Nanobody replacements against an FF domain-containing protein from Protostomia

The site posed a problem of mixed chemistry: on its helices, a few greasy side chains lay among lysines, glutamates and other charged residues. A binder had to cover the nonpolar surface without stranding the neighboring charges away from water or a partner.

The target sequence, possibly a single domain of the protein: MFHSLLNETEITLTSTWKEVKKQIREDQRFNKYSSSDRKREKEFTEYMHEKFVNAKADFRELLRETKVITYKTKKVVEENEGHLDDIEKVLENDKRFLTLDCVPEERRKILISHIDELDQKGIPPPPTATAPSHRGLK

The starting nanobody (VHH), 117 residues long: DVQLVESGGGVVQPGGSLRLSCVASGYTSGILGMGWYRQAPGKEREKVAHILLSSMTFYADSAKGRFTISRDESKNTVYLQMNSLRPEDTAAYYCRAKDYRLRVDYWGQGTLVTVSS

Folding the sequences together gives this model.
């Protein structure tokens, strides 16, 4: 599949078809997939959509693992907006944060939404006996 | 390349209400926060209220309990509902938008609020 060629290619979330095409048009797999540039571009567009969805999902998982972000965080931010910068400083070396450097407005939007969601849920309810819901001790 | 246009200012009596509106147009995709500042004659510009997305709100002490900020993201519009107005609320009110992608601030031209008997 053309995705295998794309997986071997250096592609970031801001890569364009024109840029990626220049990197891969000499590869034998480029023409074997399709003789239509329109079909190749469509597959690239779908590949980029999946890549973006996965990057955002990975960042949301990072936020869920980040213990300094709690149901109380919204109030702290509302008292001191600079606290958002403090949180990002905690995250700044994680690959899942860095992958979204090209879209910092979307990254901050996800962070704000996560904080708002935790506030709306409040103190987590006690766990039920049906299934464990989080990783172990830390 | 973002333009902010305020409206809703005017003259009211003490205890009255006004609703300010600010519409952002142009390249607004990076705008996560919008808000209101004010400047009375002879005073420095001061923050009144700010909202991130449509949810996190920030108020100056002078505004708490009397003013409410809200935002309709689909219309790129922020509102300031001002109730129980006092003569000291008299000022030019300015809309501010922060573009997080470009890391720049945009300001409107201002709308005048006068509270007098």
């Amino acid at each position: 599949m053309f995705h295998s060629l794309l997986n071997e290619t250096e592609i970031t979330l801001t890569s364009t078809w024109k840029e990626v095409k220049k990197q891969i048009r000499e590869d034998q797999r480029f023409n074997k997939y399709s003789s239509s540039d329109r079909k190749r571009e469509k597959e690239f567009t779908e590949y980029m959509h999946e890549k973006f969805v996965n990057a955002k999902a990975d960042f949301r998982e990072l936020l869920r693992e980040t213990k300094v972000i709690t149901y109380k965080t919204k109030k702290v931010v509302e008292e001191n907006e600079g606290h958002l910068d403090d949180i990002e400083k905690v995250l700044e070396n994680d690959k899942r944060f860095l992958t979204l450097d090209c879209v910092p407005e979307e990254r901050r939007k996800i962070l704000i939404s996560h904080i708002d969601e935790l506030d709306q849920k409040g103190i987590p309810p006690p766990p039920t006996a049906t299934a464990p819901s989080h990783r172990g001790l830390k | 390349d973002v333009q902010l246009v305020e409206s809703g200012g005017g003259v009211v009596q003490p205890g009255g209400s006004l609703r300010l509106s600010c519409v952002a147009s142009g390249y607004t995709s990076g705008i996560l926060g919008m808000g209101w500042y004010r400047q009375a004659p002879g005073k420095e510009r001061e923050k009144v209220a700010h909202i991130l997305l449509s949810s996190m709100t920030f108020y100056a002490d002078s505004a708490k309990g009397r003013f409410t900020i809200s935002r309709d993201e689909s219309k790129n519009t922020v509102y300031l509902q001002m109730n129980s107005l006092r003569p000291e609320d008299t000022a030019a009110y300015y809309c501010r938008a922060k573009d997080y992608r470009l890391r720049v601030d945009y300001w409107g031209q201002g709308t005048l609020v006068t509270v007098s008997s």

All structures here were modelled, and every reported effect came from a computed assessment of the interface, not from experiment. Numbering runs sequentially along each chain and follows no antibody scheme. Replacements were always in the binder, and each mutant was built on and compared with the working design, the best one up to that point.

At the start, the binder's CDR2 lay against target Lys74, Val77, Glu78, Glu81, Lys109, Ile112 and Ile115. CDR1 touched target Arg108, and CDR3 touched Glu105.

Mutant 1. Gly33Ala + Leu52Met + Arg96Thr. Leu52 in CDR2 had rested on target Ile112, while Gly33 (CDR1) and Arg96 (CDR3) had no stable contacts. Predicted affinity rose, and this became the working design. Met52 lay against target Glu81 and Leu84; Ala33 and Thr96 made no lasting contact. Binder Met56 also reached target Val77, and the Ser29 backbone gained a hydrogen bond to target Lys109. Flexible methionine may have fitted better, but credit could not be divided among the replacements.

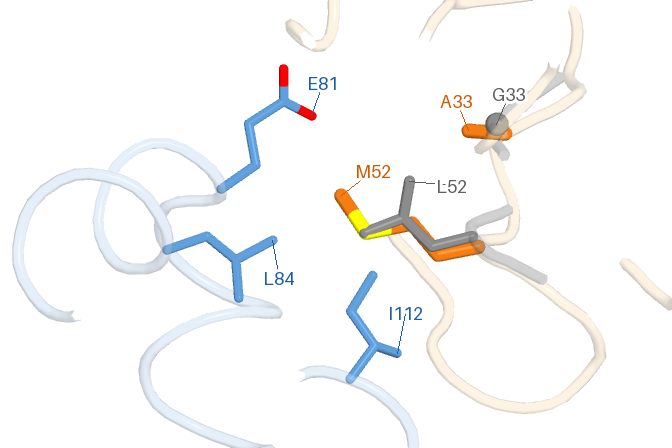
Leu52Met and Gly33Ala with target Glu81, Leu84 and Ile112; old side chains are gray, new ones orange and target residues blue. Here and below, any dashes link polar atoms that lie close in one sampled model; a bond that most other predictions lack is treated as absent in the text.

Mutant 2. Leu32Gln + Phe58Leu + Leu102Phe. Leu32 (CDR1) had touched target Arg108 and Ile112, Phe58 (CDR2) had covered Val77, Glu78 and Glu81, and Leu102 (CDR3) had leaned on Glu81. The calculation strongly disfavored the combination. No reliable complex emerged. A polar amide beside Ile112 or a bulky ring beside Glu81 might have disturbed the packing, though no replacement was isolated.

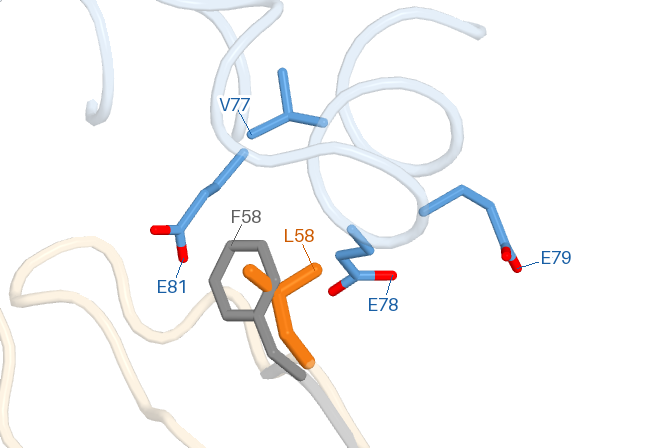
Phe58Leu overlaid on the earlier pose, with target Val77, Glu78, Glu79 and Glu81.

Mutant 3. Met52Leu + Lys98Arg + Val104Arg. Met52 had contacted target Glu81 and Leu84. In CDR3, Lys98 had formed a salt bridge with Glu81, and Val104 had no regular partner. The mutant was predicted to bind much worse and could not be placed with confidence. Leu52 had been compatible with the starting complex, which cast some suspicion on the arginines. Arg98 kept the charge, but its broad guanidinium group may not have fitted.

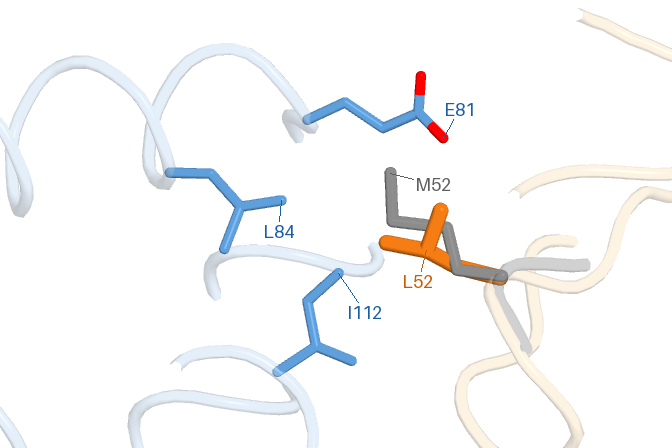
Met52Leu beside target Glu81, Leu84 and Ile112.

Mutant 4. His50Gly. This CDR2 histidine had been hydrogen-bonded to target Glu81. Predicted affinity was essentially unchanged, so the working design kept His50. Gly50 made no persistent contact, binder Leu32 picked up target Lys109, and the Ser29 backbone lost its bond to that lysine. The histidine's bond appeared dispensable, perhaps because Glu81 still had binder Lys98 as a partner.

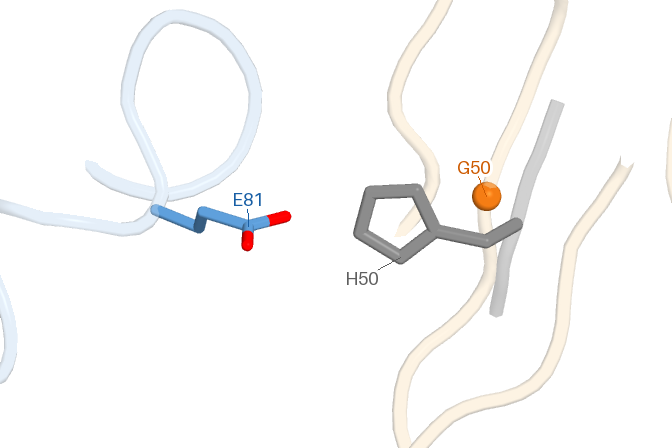
His50Gly and target Glu81.

Mutant 5. Leu53Phe + Met56Leu + Leu102Asp. In CDR2, Leu53 had sat against target Lys109 and Ile112, and Met56 had spanned Lys74, Val77, Glu78 and Ile115. Leu102 had touched Glu81. Predicted affinity fell sharply, leaving no dependable pose. Aspartate could have repelled Glu81, phenylalanine could have crowded the helix, and branched leucine might have lacked methionine's reach.

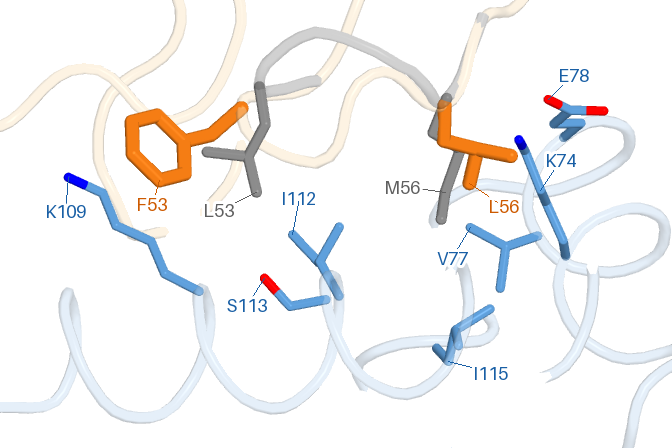
Met56Leu and Leu53Phe on the earlier pose, with target Lys74, Val77, Glu78, Lys109, Ile112 and Ile115.

Mutant 6. Lys98Gln. The lysine had supplied the salt bridge to target Glu81. This single replacement was predicted to weaken binding greatly, and the model found no convincing arrangement. Glutamine can donate hydrogen bonds but has no charge, so Glu81 probably needed a cation here. Together with mutant 4, this suggested that two polar contacts to one glutamate could differ widely in value.

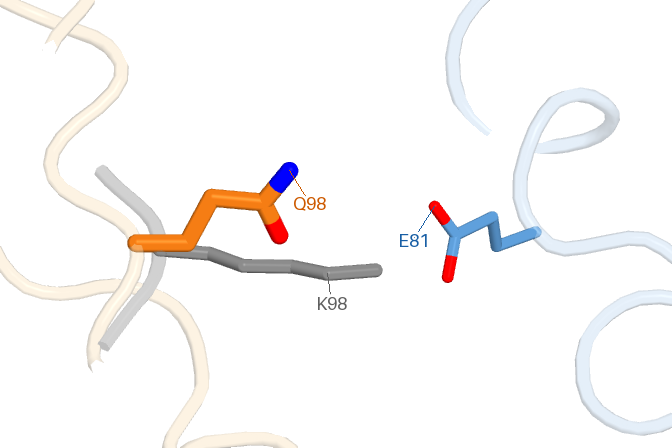
Lys98Gln superimposed on the earlier pose next to target Glu81.

Mutant 7. Ser29Leu. Ser29 in CDR1 had bonded to target Lys109 through its backbone. Predicted affinity decreased steeply, and the binder's position became uncertain. The contacts did not explain this, since leucine has the same backbone groups and mutant 4 had lost that bond at no evident cost. An effect on loop shape was possible.

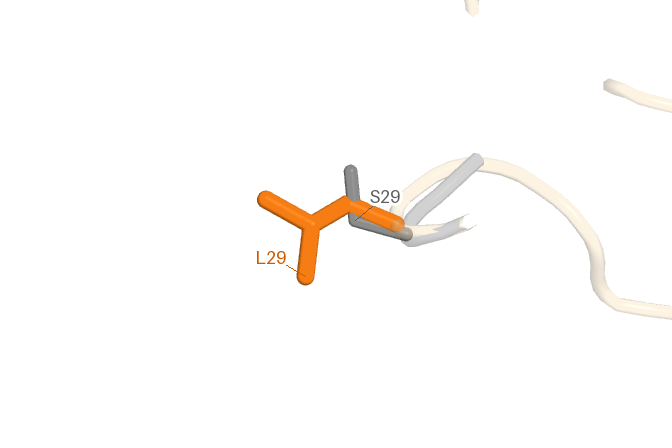
Ser29Leu on the earlier pose, with no target residue near enough to draw.

Mutant 8. Leu102Gln. The leucine had lain against target Glu81. The mutant was predicted to bind worse. Gln102 held no steady contact. Binder Tyr100 traded its backbone hydrogen bond to target Arg108 for simple packing, and Met52 gained Ile112. Leucine had probably covered the nonpolar stem of the glutamate and steadied CDR3, whereas a polar side chain could turn toward water.

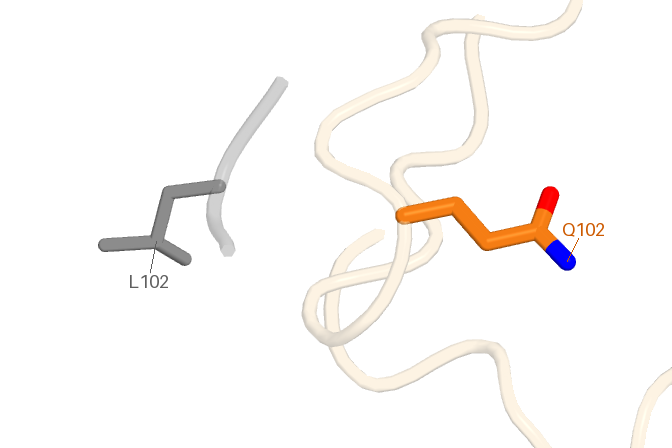
Leu102Gln, with the old binder laid onto the new pose and no target residue within drawing range.

Mutant 9. Met56His + Thr57Ser + Leu102Phe. Met56 had contacted target Lys74, Val77, Glu78 and Ile115, the backbone of Thr57 (CDR2) had bonded to Glu78, and Leu102 had met Glu81. These replacements were heavily disfavored by the calculation, which gave no trustworthy complex. A rigid, polar imidazole seemed a poor substitute for methionine on that partly greasy patch. However, Phe102 had also been in mutant 2 and was equally suspect.

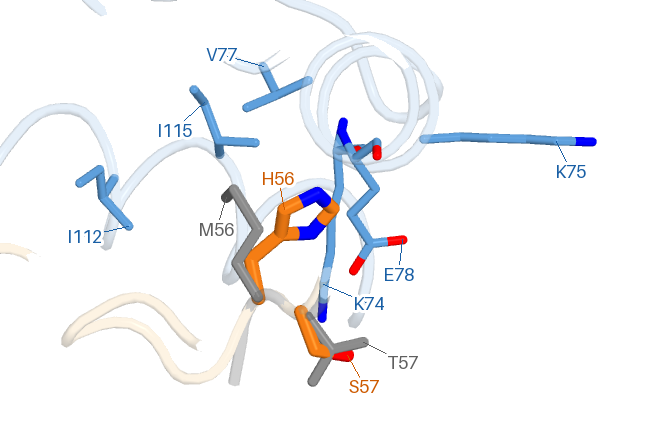
Met56His and Thr57Ser on the earlier pose, near target Lys74, Val77, Glu78, Ile112 and Ile115.

Mutant 10. Ile31Val + Leu53Ile + Arg101Gly. Ile31 (CDR1) had only grazed target Lys109, as Arg101 (CDR3) had Arg108. Leu53 had pressed against Lys109 and Ile112. A large decrease in affinity was predicted, with no well-defined pose. The old contacts offered little explanation. Branching near the backbone at 53, or a looser CDR3 with glycine, might have been responsible.

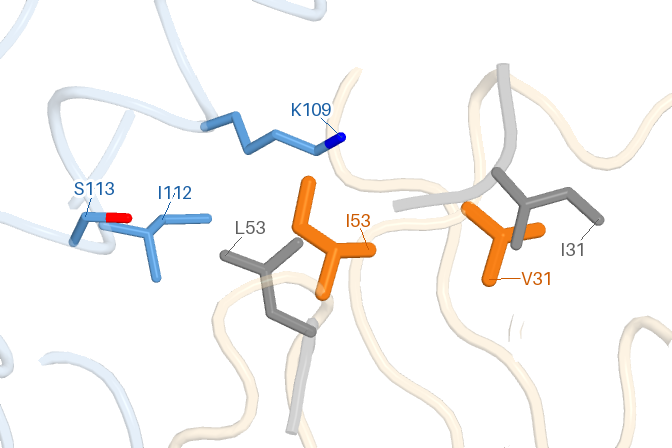
Leu53Ile and Ile31Val near target Lys109, Ile112 and Ser113.

Mutant 11. Ser29Gly + Leu53His + Ser55Leu. The Ser29 backbone had bonded to target Lys109, and Leu53 had touched Lys109 and Ile112. Ser55 in CDR2 had hydrogen-bonded to Asp116 and, through its backbone, to Lys74. The set was predicted to weaken binding severely, and no credible pose resulted. Leu55 lacked a hydroxyl for the aspartate, one plausible cause alongside a ring at 53 and a more flexible CDR1.

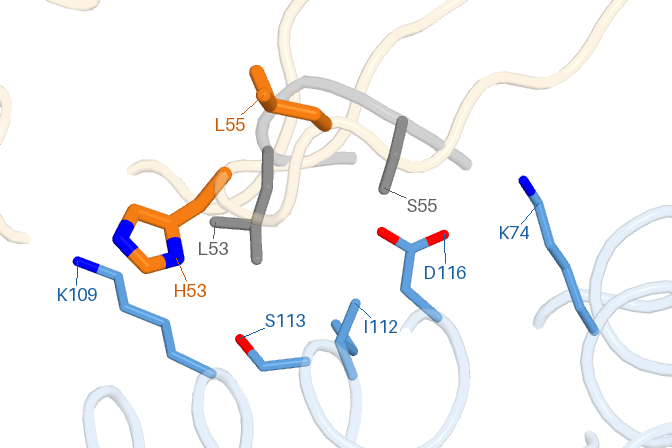
Leu53His and Ser55Leu with target Lys74, Lys109, Ile112, Ser113 and Asp116.

Mutant 12. Leu53Gly. The leucine had been in contact with target Lys109 and Ile112. Predicted affinity increased greatly, and the mutant became the working design. Gly53 only brushed Ile112, but CDR1 gained hydrogen bonds from Tyr27 to target Glu105 and from the Ile31 backbone to Lys109. Binder Met52 took over Val77 from Met56, while the His50 bond to Glu81 and the Thr57 backbone bond to Glu78 disappeared. Removing the side chain probably let the loops settle more favorably against the helices. Despite its contacts, leucine may have been an obstacle.

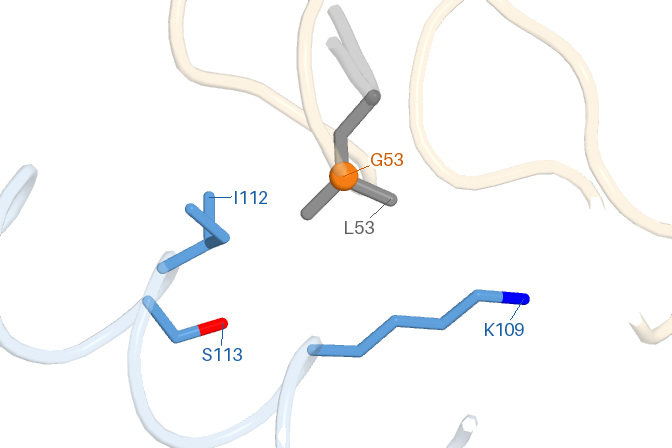
Leu53Gly facing target Lys109, Ile112 and Ser113.

Mutant 13. Gly30Ala + Gly53Leu + Thr57Val. Gly30 (CDR1) had lightly touched target Glu105, and Gly53 had skimmed Ile112. The Thr57 backbone had by then bonded to Lys74. Predicted affinity dropped a long way, and the binder could not be reliably positioned. Restoring leucine presumably undid the previous gain. Earlier Leu53 designs had still formed defined complexes, so Ala30 or Val57 likely added to the loss.

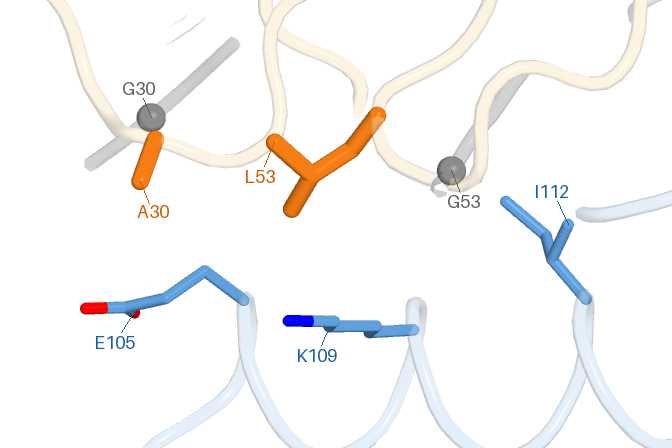
Gly53Leu and Gly30Ala with target Glu105, Lys109 and Ile112.

Mutant 14. Met52Val. In this working design, the methionine had bridged target Val77, Glu81 and Ile112. Valine was predicted to bind far worse and yielded no secure pose. Although also hydrophobic, it was probably too short to span those residues.

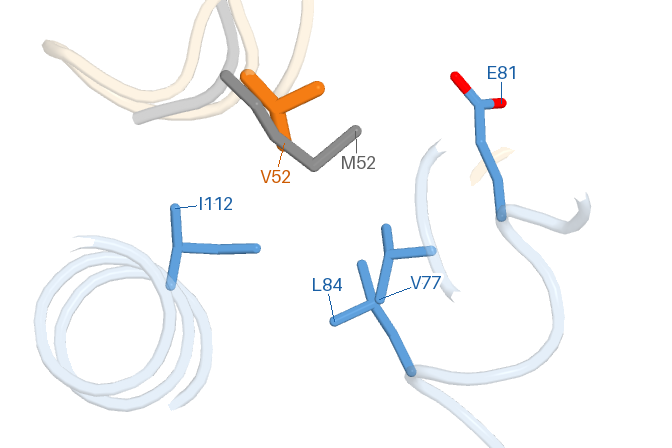
Met52Val among target Val77, Glu81, Leu84 and Ile112.

Mutant 15. Tyr100Phe. This CDR3 tyrosine had rested on target Pro104 and Glu105, with a backbone hydrogen bond to Arg108. The calculation rated the two about equally, and Tyr100 was retained. Phe100 preserved all these contacts, suggesting that the ring and backbone did the work and the hydroxyl added little.

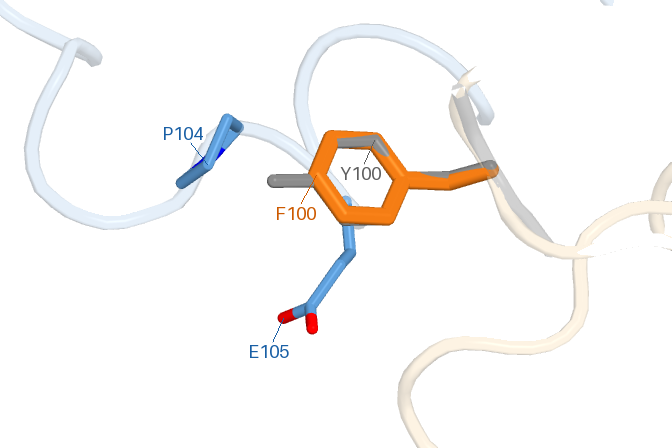
Tyr100Phe against target Pro104 and Glu105.

Mutant 16. Tyr27Val + Phe58Leu + Arg101Lys. Tyr27 had hydrogen-bonded to target Glu105, Phe58 had covered Lys74 and Glu78, and Arg101 had just reached Arg108. The calculation disfavored this mutant. Leu58 and Lys101 kept their predecessors' partners, but Val27 had no steady contact, and the Ile31 backbone lost its bond to target Lys109. Weaker CDR1 anchoring was the likeliest reason, though the smaller side chain at 58 could also have mattered.

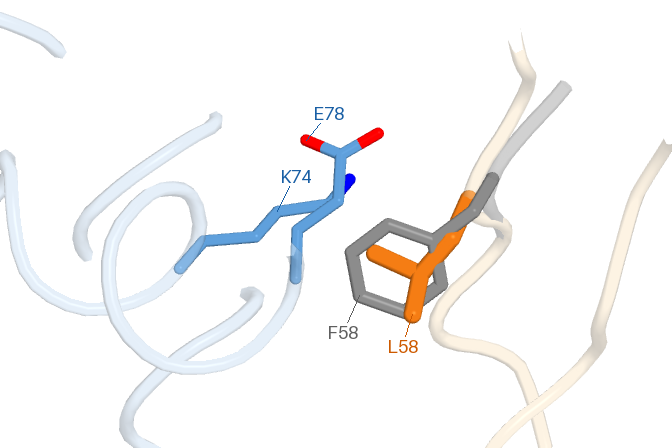
Phe58Leu beside target Lys74 and Glu78.

Mutant 17. Tyr27His + Ser29His + Leu102Ser. Tyr27 had bonded to target Glu105, Ser29 had made glancing contact with Glu105 and Lys109, and Leu102 had touched Glu81. Predicted affinity fell. His27 and Ser102 lacked stable contacts, while His29 lay against Glu105. Binder Glu73 gained a salt bridge to target Lys109, Arg101 met Glu105, and Tyr100 packed against Arg108. These gains apparently did not offset the losses, which included the backbone bonds from binder Ile31 to Lys109 and from Tyr100 to Arg108, echoing mutants 16 and 8.

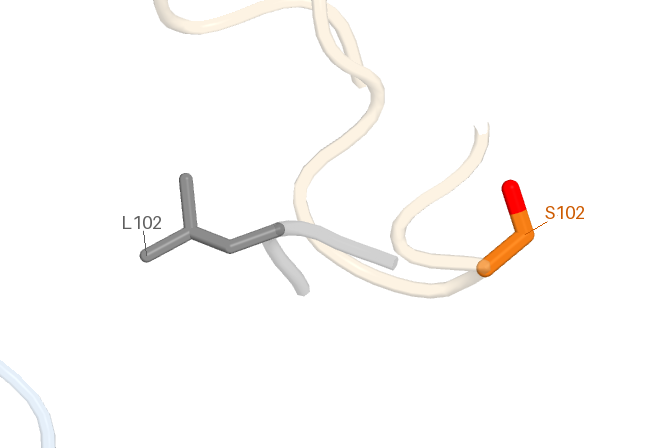
Leu102Ser, with the old binder superimposed on the new pose and no target residue close enough to show.

The best design overall was mutant 12, carrying Gly33Ala + Leu52Met + Leu53Gly + Arg96Thr. It was predicted to bind far better than the starting nanobody, with moderate confidence in the modelled interface.

Its sequence: DVQLVESGGGVVQPGGSLRLSCVASGYTSGILAMGWYRQAPGKEREKVAHIMGSSMTFYADSAKGRFTISRDESKNTVYLQMNSLRPEDTAAYYCTAKDYRLRVDYWGQGTLVTVSS

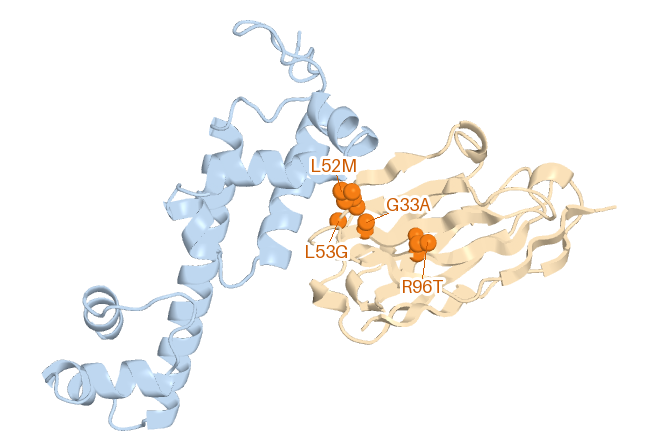
The final complex, with the target pale blue, the binder pale orange and side chains that differ from the start as orange spheres.

The predictions favored a binder with a long, flexible nonpolar side chain at 52, across target Val77, Glu81 and Ile112, and glycine beside it at 53. Target Glu81 was best served by a positive lysine at binder position 98 and a leucine at 102. Single replacements supported each of these preferences. At 100, either tyrosine or phenylalanine suited target Pro104 and Glu105, and the His50 side chain was dispensable when tested.

Other features rested on modelled contacts and combined replacements, and so were less certain. Binder Tyr27 and Ser55 offered hydroxyls to target Glu105 and Asp116. Met56 covered target Lys74, Ile112, Ile115 and Asp116, Phe58 covered Lys74 and Glu78, and Leu32 lay on Arg108. Backbone hydrogen bonds from binder Ile31, Thr57 and Tyr100 held target Lys109, Lys74 and Arg108, respectively. The predictions argued against bulk at 53, a short branched residue at 52, loss of charge at 98, polar residues at 102 and leucine at 29.